Substitutions in a nanobody against a halobacterial DUF3006 protein

The target is a DUF3006 domain-containing protein from Halobacteria, possibly just one domain of it, and the binder is a nanobody (VHH). Every structure and binding effect described here comes from computation, and none has been measured.

Target sequence: MSDGTYTATVDRIEEGIAVCLLESEGEVIDERRLDAGELPDDCGEGTVLEIELRNDEVVALTPDRGESERRRERAQSRFDRLSRRPDEER

Starting nanobody: QVQLVESGGALVQPGGSLRLSCAASGFTLSFRSSRWYRQAPGKEREWVAGMRGIGGKISYEDSVKGRFTISRDDARNTVYLQMNSLKPEDTAVYYCNVFSNREYWGQGTQVTVSS

Backbone model:
Amino acid sequence: MSDGTYTATVDRIEEGIAVCLLESEGEVIDERRLDAGELPDDCGEGTVLEIELRNDEVVALTPDRGESERRRERAQSRFDRLSRRPDEER
Amino acid sequence: QVQLVESGGALVQPGGSLRLSCAASGFTLSFRSSRWYRQAPGKEREWVAGMRGIGGKISYEDSVKGRFTISRDDARNTVYLQMNSLKPEDTAVYYCNVFSNREYWGQGTQVTVSS
Repeated sequence: MSDGTYTATVDRIEEGIAVCLLESEGEVIDERRLDAGELPDDCGEGTVLEIELRNDEVVALTPDRGESERRRERAQSRFDRLSRRPDEER
Repeated sequence: QVQLVESGGALVQPGGSLRLSCAASGFTLSFRSSRWYRQAPGKEREWVAGMRGIGGKISYEDSVKGRFTISRDDARNTVYLQMNSLKPEDTAVYYCNVFSNREYWGQGTQVTVSS
């Protein structure tokens, strides 16, 4: 992978390993397996990180809390539309 | 190709000091999490100390805080555990653990604290 900063999602955390999926233009283009202990505070499964690569190594992790929240809000809005009960106003 | 070799384990009296070394080959320790674990006879392996590869945050298990110090020498590609004020309950095989794409373990070095 070229040096640079990539958007990534914490796909899963299993047995101390965080599997992060690197994204470009909405597509997963690569994967990194990190020690879960390296994750920033409050960055669990489904959260978004910016990952810096240098010589194909992860050298920095920064939480993207704004993007994590936007993705969570979009998912909740869809869930609310599909699950709304019409009878609460009777 | 990746190898971790611990050394420095010995028999020491209570109150004594030891420095353990974990020399890495096949990758550099920079930006990789390093940890020390120990396993006493008949017990589960337990975490002792760790150093995050990114940012370098250091943490210790409560019973060793103030007595043990983890450090790293990037020029020697080696992580250390300085152990002071040793107690009989510190007797164990000590293992180096480094994460690089997956976990790697050394073979262990025996520390015995006895009169």

Residues are numbered sequentially along each chain, without an antibody numbering scheme. The starting design sits against strands of the target and a short helical turn at G37 and E38. In the binder's CDR1, F31 rests on target V59, R32 forms a salt bridge with target E57, S33 hydrogen-bonds to target D35 and E38, and R35 pairs with target D35. In CDR2, R52, G53 and I54 gather around the helical turn, with I54 also reaching the target's strand at V58. In CDR3, F99 covers target I17, L34 and D35. All substitutions are in the binder, and each trial is compared with the current lead, initially this design.

Trial 1. S30→Y/S33→R changes a CDR1 serine that only grazes target E57 and another that hydrogen-bonds to target D35 and E38. The predicted call is reduced binding, and the starting design remains the lead. The variant cannot be placed reliably on the target. Arginine complements the acids in charge but may be too long for the serine's space, although the tyrosine could also be responsible.

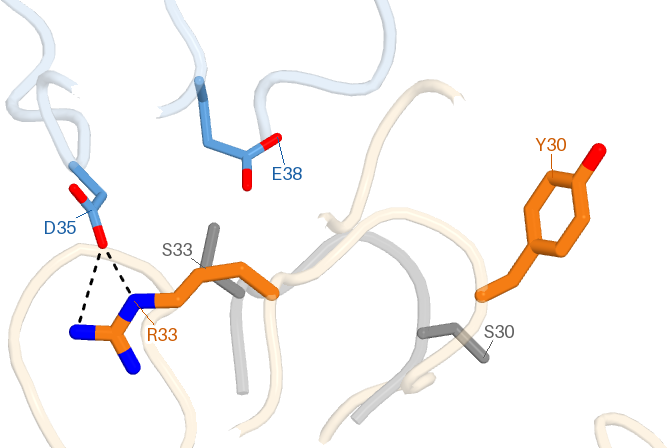
S30→Y/S33→R with target D35 and E38, showing old side chains in gray, new ones in orange and target residues in blue. Here and below, any dashes link polar atoms that lie close in one sampled model; the text counts only contacts that most of the models share.

Trial 2. R52→W/G53→K alters CDR2, where R52 hydrogen-bonds to the backbone of target G37 and lies against E38, and the G53 backbone bonds to target E38. The predicted affinity trails that of the current lead. No dependable binding mode emerges. Tryptophan removes a positive charge beside an acidic patch, and lysine may crowd a close backbone approach.

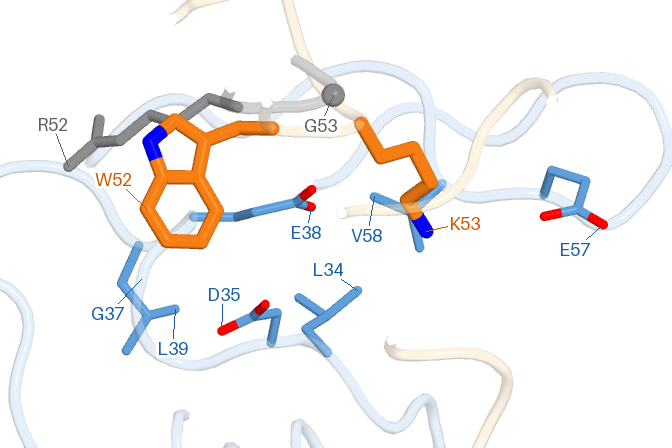
R52→W/G53→K near target D35, G37 and E38.

Trial 3. R35→K/E103→Q replaces a salt-bridge partner of target D35 and a CDR3 glutamate with no persistent target contact. In silico, the pair should raise affinity, and it becomes the current lead. K35 keeps the salt bridge and Q103 still makes no lasting contact, so the contacts do not explain the gain. Shedding a negative charge near an acidic target may help, but neither substitution is tested alone.

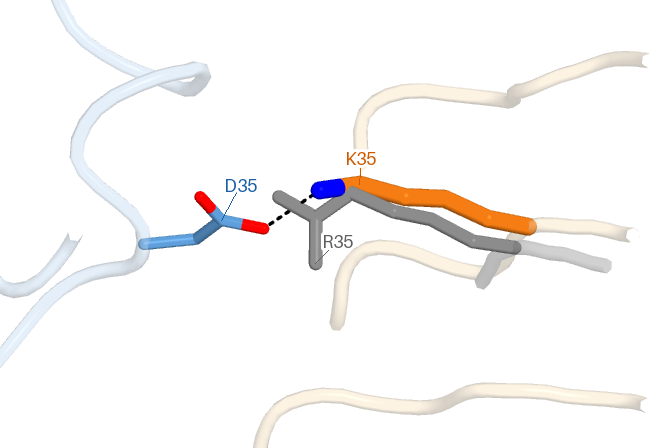
R35→K beside target D35.

Trial 4. R32→S/S33→N changes the binder arginine paired with target E57 and the serine that touches target D35 and bonds to E38. Predicted affinity decreases sharply relative to the current lead, and the variant's position is uncertain. Serine at 32 cannot form the salt bridge, and asparagine at 33, though polar, may be too large to copy the original hydrogen bonding.

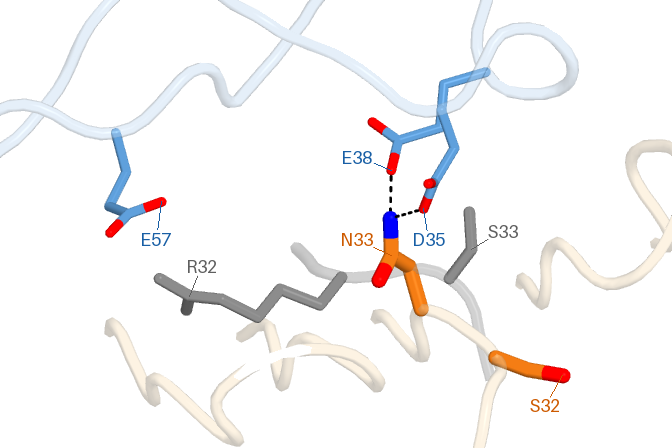
R32→S/S33→N with target D35, E38 and E57.

Trial 5. F31→G/G53→S removes the ring resting on target V59 and adds a side chain where the binder backbone bonds to target E38. The expected effect on affinity is strongly detrimental. No convincing complex is predicted. Losing the ring plausibly costs hydrophobic contact and loosens CDR1, while even serine may disturb a turn built around glycine.

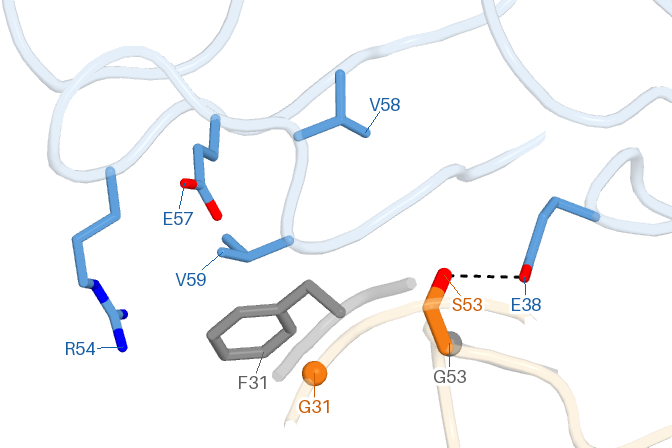
F31→G/G53→S with target E38, E57 and V59.

Trial 6. I54→L/F99→R changes residues in separate loops. Binder I54 bonds to target E38 through its backbone and lies against E38 and V58 to L61, while F99 covers target I17, R33, L34 and D35. The variant is predicted to bind much more loosely than the current lead, and it finds no reliable placement. Arginine seems the harsher change, since it would put a positive charge on a partly hydrophobic patch beside target R33.

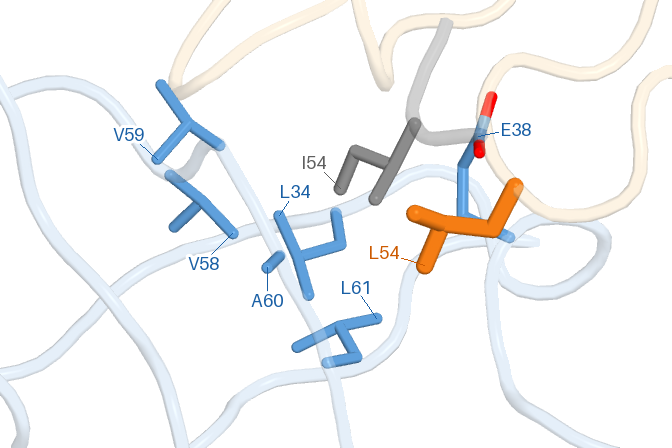
I54→L among target L34, E38 and V58 to L61.

Trial 7. G53→Q/F99→L revisits the glycine bonded to target E38 and the ring over target I17 and L34. The prediction is reduced binding, with no trustworthy orientation. Leucine preserves hydrophobic character, so suspicion falls more on glutamine. Every variant with a side chain at 53 has fared poorly, which suggests a need for glycine, though each carries a second substitution.

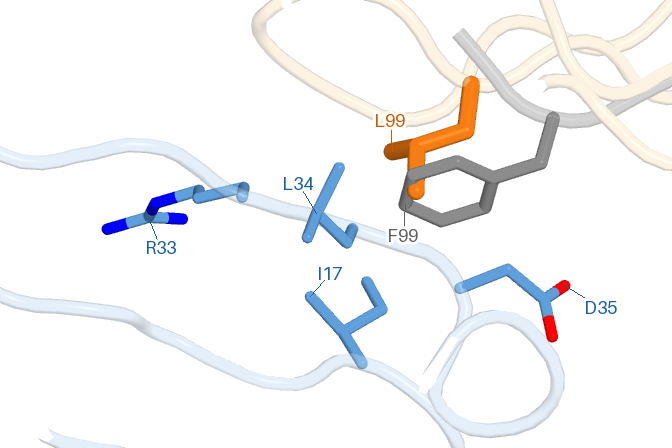
F99→L with target I17, R33, L34 and D35.

Trial 8. R32→K/G55→N exchanges the partner of target E57 and a CDR2 glycine that has no regular contact with the target. The modelled affinity exceeds that of the current lead, so both substitutions are carried forward. K32 retains the salt bridge, while N55 hydrogen-bonds to the backbone of target G37 and uses its own backbone to bond to E38. Binder R52 gains a salt bridge with target D35 and rests against G37, although I54 loses touch with target L61. A fuller polar network around the helical turn is a likely reason, but the lysine may contribute too.

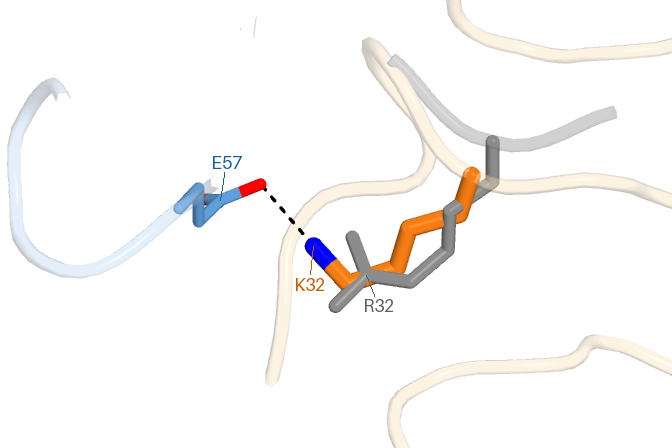
R32→K beside target E57.

Trial 9. S33→K/I54→V lengthens the residue bonded to target D35 and E38 and shortens the one lying against target E38, V58 and A60. In silico, this should lower affinity greatly. The model settles on no clear arrangement. Charge complementarity apparently cannot make up for poor fit at 33, and valine may also leave a gap at 54.

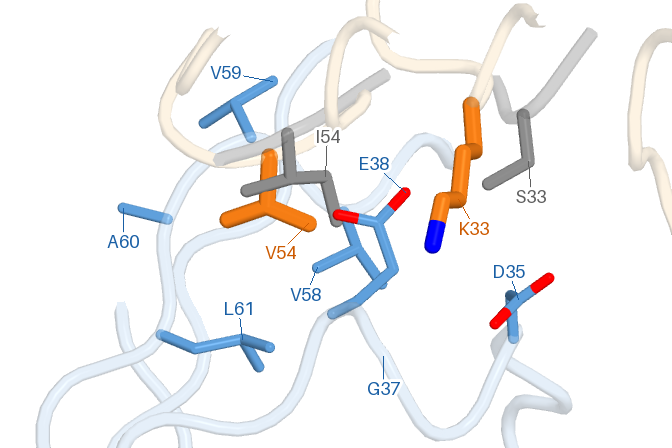
S33→K/I54→V with target D35, E38, V58 and A60.

Trial 10. I54→K/N101→H replaces that same isoleucine and a CDR3 asparagine that only brushes target R33. Against the current lead, computed affinity falls steeply, and the binding geometry is unresolved. Lysine could in principle pair with target E38, but it would also bring a charge against nonpolar V58 and A60. The histidine's share in the result is unknown.

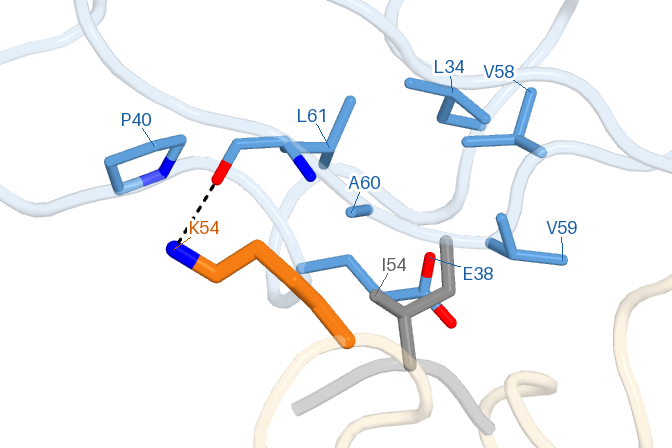
I54→K with target E38, V58 and A60.

Trial 11. I54→L/F99→L puts leucine in place of the isoleucine against target E38, V58 and A60 and the phenylalanine over target I17, R33 and L34. Essentially no effect on affinity is expected, and the current lead stays. L54 keeps the backbone bond and touches target E38, V58, V59 and L61, while L99 contacts target L34 and D35. Binder N101 now lies against target R32 and bonds to the backbone of R33, and Q103 reaches target I17. The leucines are tolerated together, which points toward F99→R and G53→Q as the problems in trials 6 and 7, although the lead has changed since then.

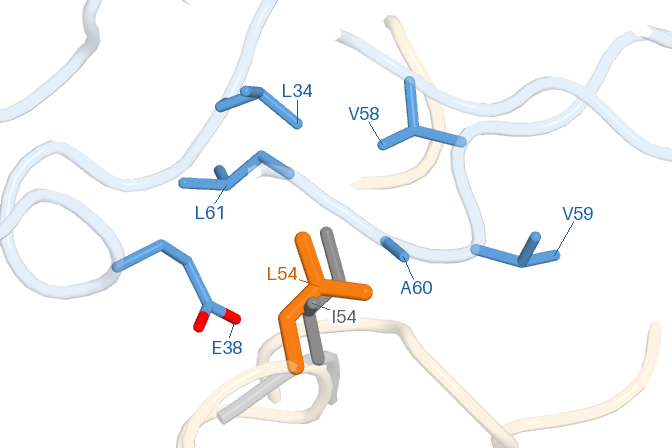
I54→L with target E38, V58, V59 and L61.

Trial 12. K32→Y/S33→R replaces the lysine paired with target E57 and the serine bonded to target D35 and E38. This variant is probably far looser than the current lead, according to the prediction. It has no well-defined placement. Tyrosine gives up the salt bridge, and the neighboring arginine probably cannot restore it from such a confined spot.

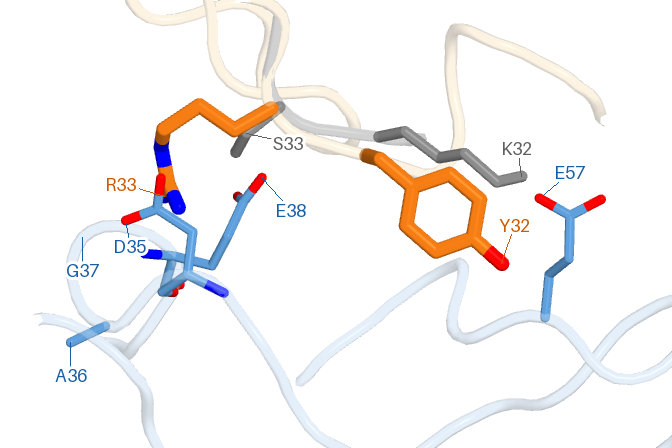
K32→Y/S33→R, superimposed on the earlier design, with target D35, E38 and E57.

Trial 13. S33→F/I54→T changes the serine at target D35 and E38 and the isoleucine against target V58 and A60. The predicted call is greatly reduced binding, with no credible docking. Both substitutions appear to oppose the local chemistry, placing a nonpolar ring among carboxylates and a hydroxyl beside hydrophobic side chains.

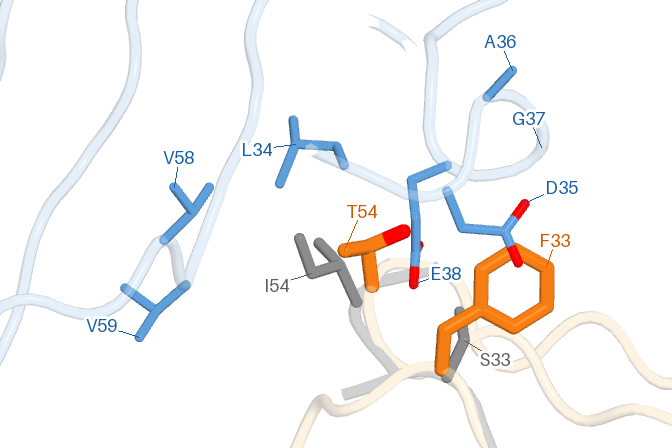
S33→F/I54→T with target D35, E38 and V58.

Trial 14. S33→L/R52→H alters residues that share target D35 and E38, the serine through hydrogen bonds and the arginine through close contact and a salt bridge to D35. The computed affinity trails far behind that of the current lead, and the orientation is indeterminate. Leucine's side chain cannot hydrogen-bond, and histidine is shorter than arginine and mostly neutral, so the acids probably lose their partners.

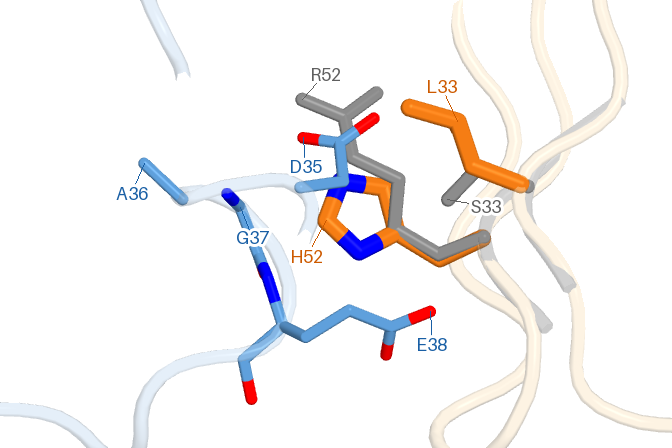
S33→L/R52→H with target D35, G37 and E38.

Trial 15. F99→L/N101→Q changes CDR3, where the ring covers target I17, R33 and L34 and the asparagine just reaches target R33. In silico, the pair should raise affinity, and it becomes the current lead. L99 sits against target I17, L34 and D35. Q101 lies along target R32 and hydrogen-bonds to the backbone of R33, and Q103 touches target I17. Similar contacts appear in trial 11, which also has L99, so the smaller residue may let the loop settle closer. That trial has no predicted gain but also changes position 54, so the credit cannot go to glutamine alone.

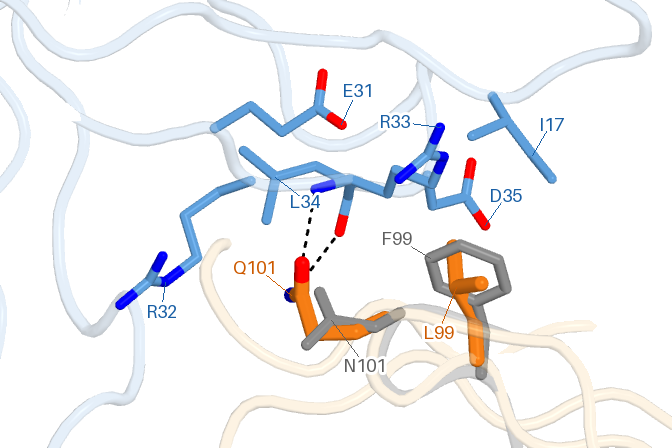
F99→L/N101→Q with target I17 and R32 to D35.

Trial 16. S33→I/R52→F again replaces the serine and arginine that meet target D35 and E38. Predicted affinity drops markedly from that of the current lead. The variant cannot be positioned with any certainty. Hydrophobic side chains here would likely shield the carboxylates from water while offering no hydrogen bonds in return.

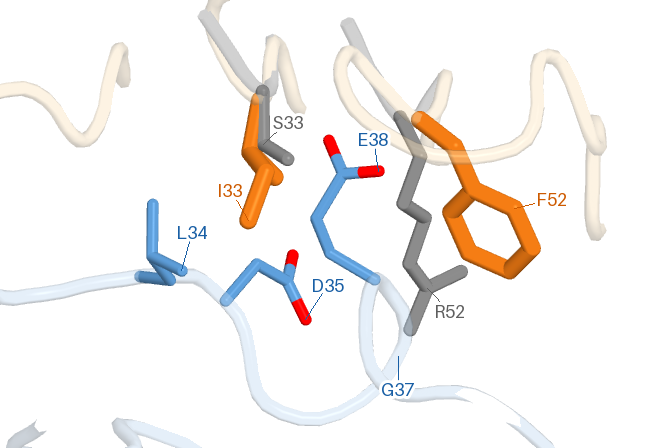
S33→I/R52→F with target D35, G37 and E38.

Trial 17. K35→Y/R52→N replaces the binder residues that form salt bridges with target D35. The expected effect on affinity is severely detrimental, and the current lead is kept. The modelled nanobody moves to another site, where Y35 touches target F79 and L82, and N52 bonds to target Q76 and lies against F79. The shift suggests that positive charge around target D35 helps hold the original orientation.

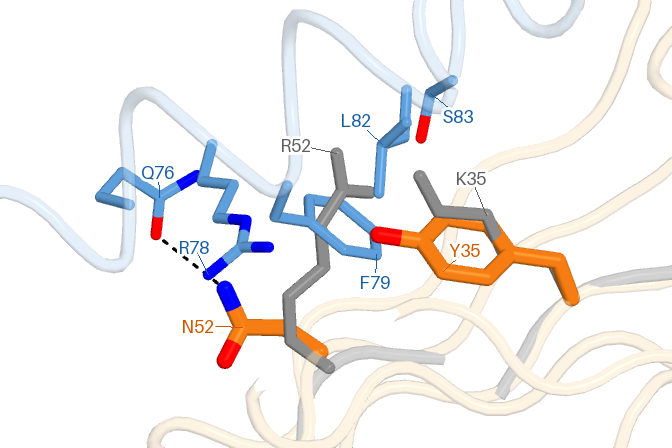
K35→Y/R52→N, with the two binders superimposed, near target Q76, F79 and L82.

The best design overall comes from trial 15 and carries R32→K/R35→K/G55→N/F99→L/N101→Q/E103→Q. It is predicted to bind far better than the starting design, with moderate confidence in the modelled interface, which also includes a salt bridge from binder K57 to target D41.

Final nanobody: QVQLVESGGALVQPGGSLRLSCAASGFTLSFKSSKWYRQAPGKEREWVAGMRGINGKISYEDSVKGRFTISRDDARNTVYLQMNSLKPEDTAVYYCNVLSQRQYWGQGTQVTVSS

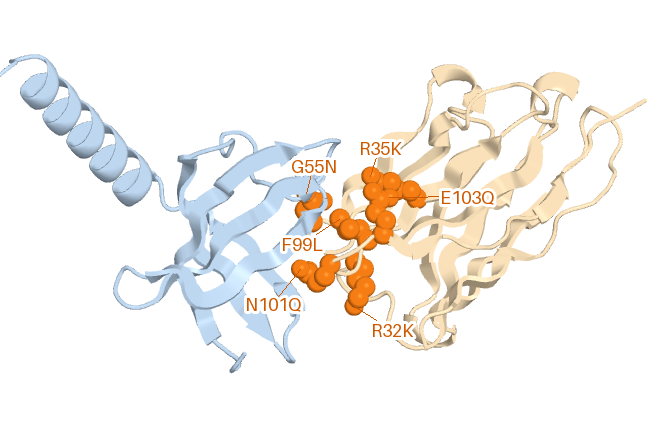
The whole final complex, with the target in pale blue, the binder in pale orange and the side chains that differ from the start as orange spheres.

For this target, the predictions favor a binder that meets the acidic residues with well-placed positive charges: lysine or arginine at 32 for target E57 and at 35 for target D35, and arginine at 52. Around the target's helical turn, they favor small residues, serine at binder position 33 and glycine at 53, with asparagine at 55 supplying hydrogen bonds. Hydrophobic side chains suit the flanks: phenylalanine at 31 against target V59, isoleucine or leucine at 54 against V58, and leucine or phenylalanine at 99 over I17 and L34. Neutral glutamines at 101 and 103 complete the favored CDR3.

The predictions argue against enlarging 33 or 53, removing the charge at 32, 35 or 52, stripping the ring from 31, shrinking 54 or making it polar, and putting a charge at 99. Because every trial changes a pair of residues, these preferences for individual positions remain inferences.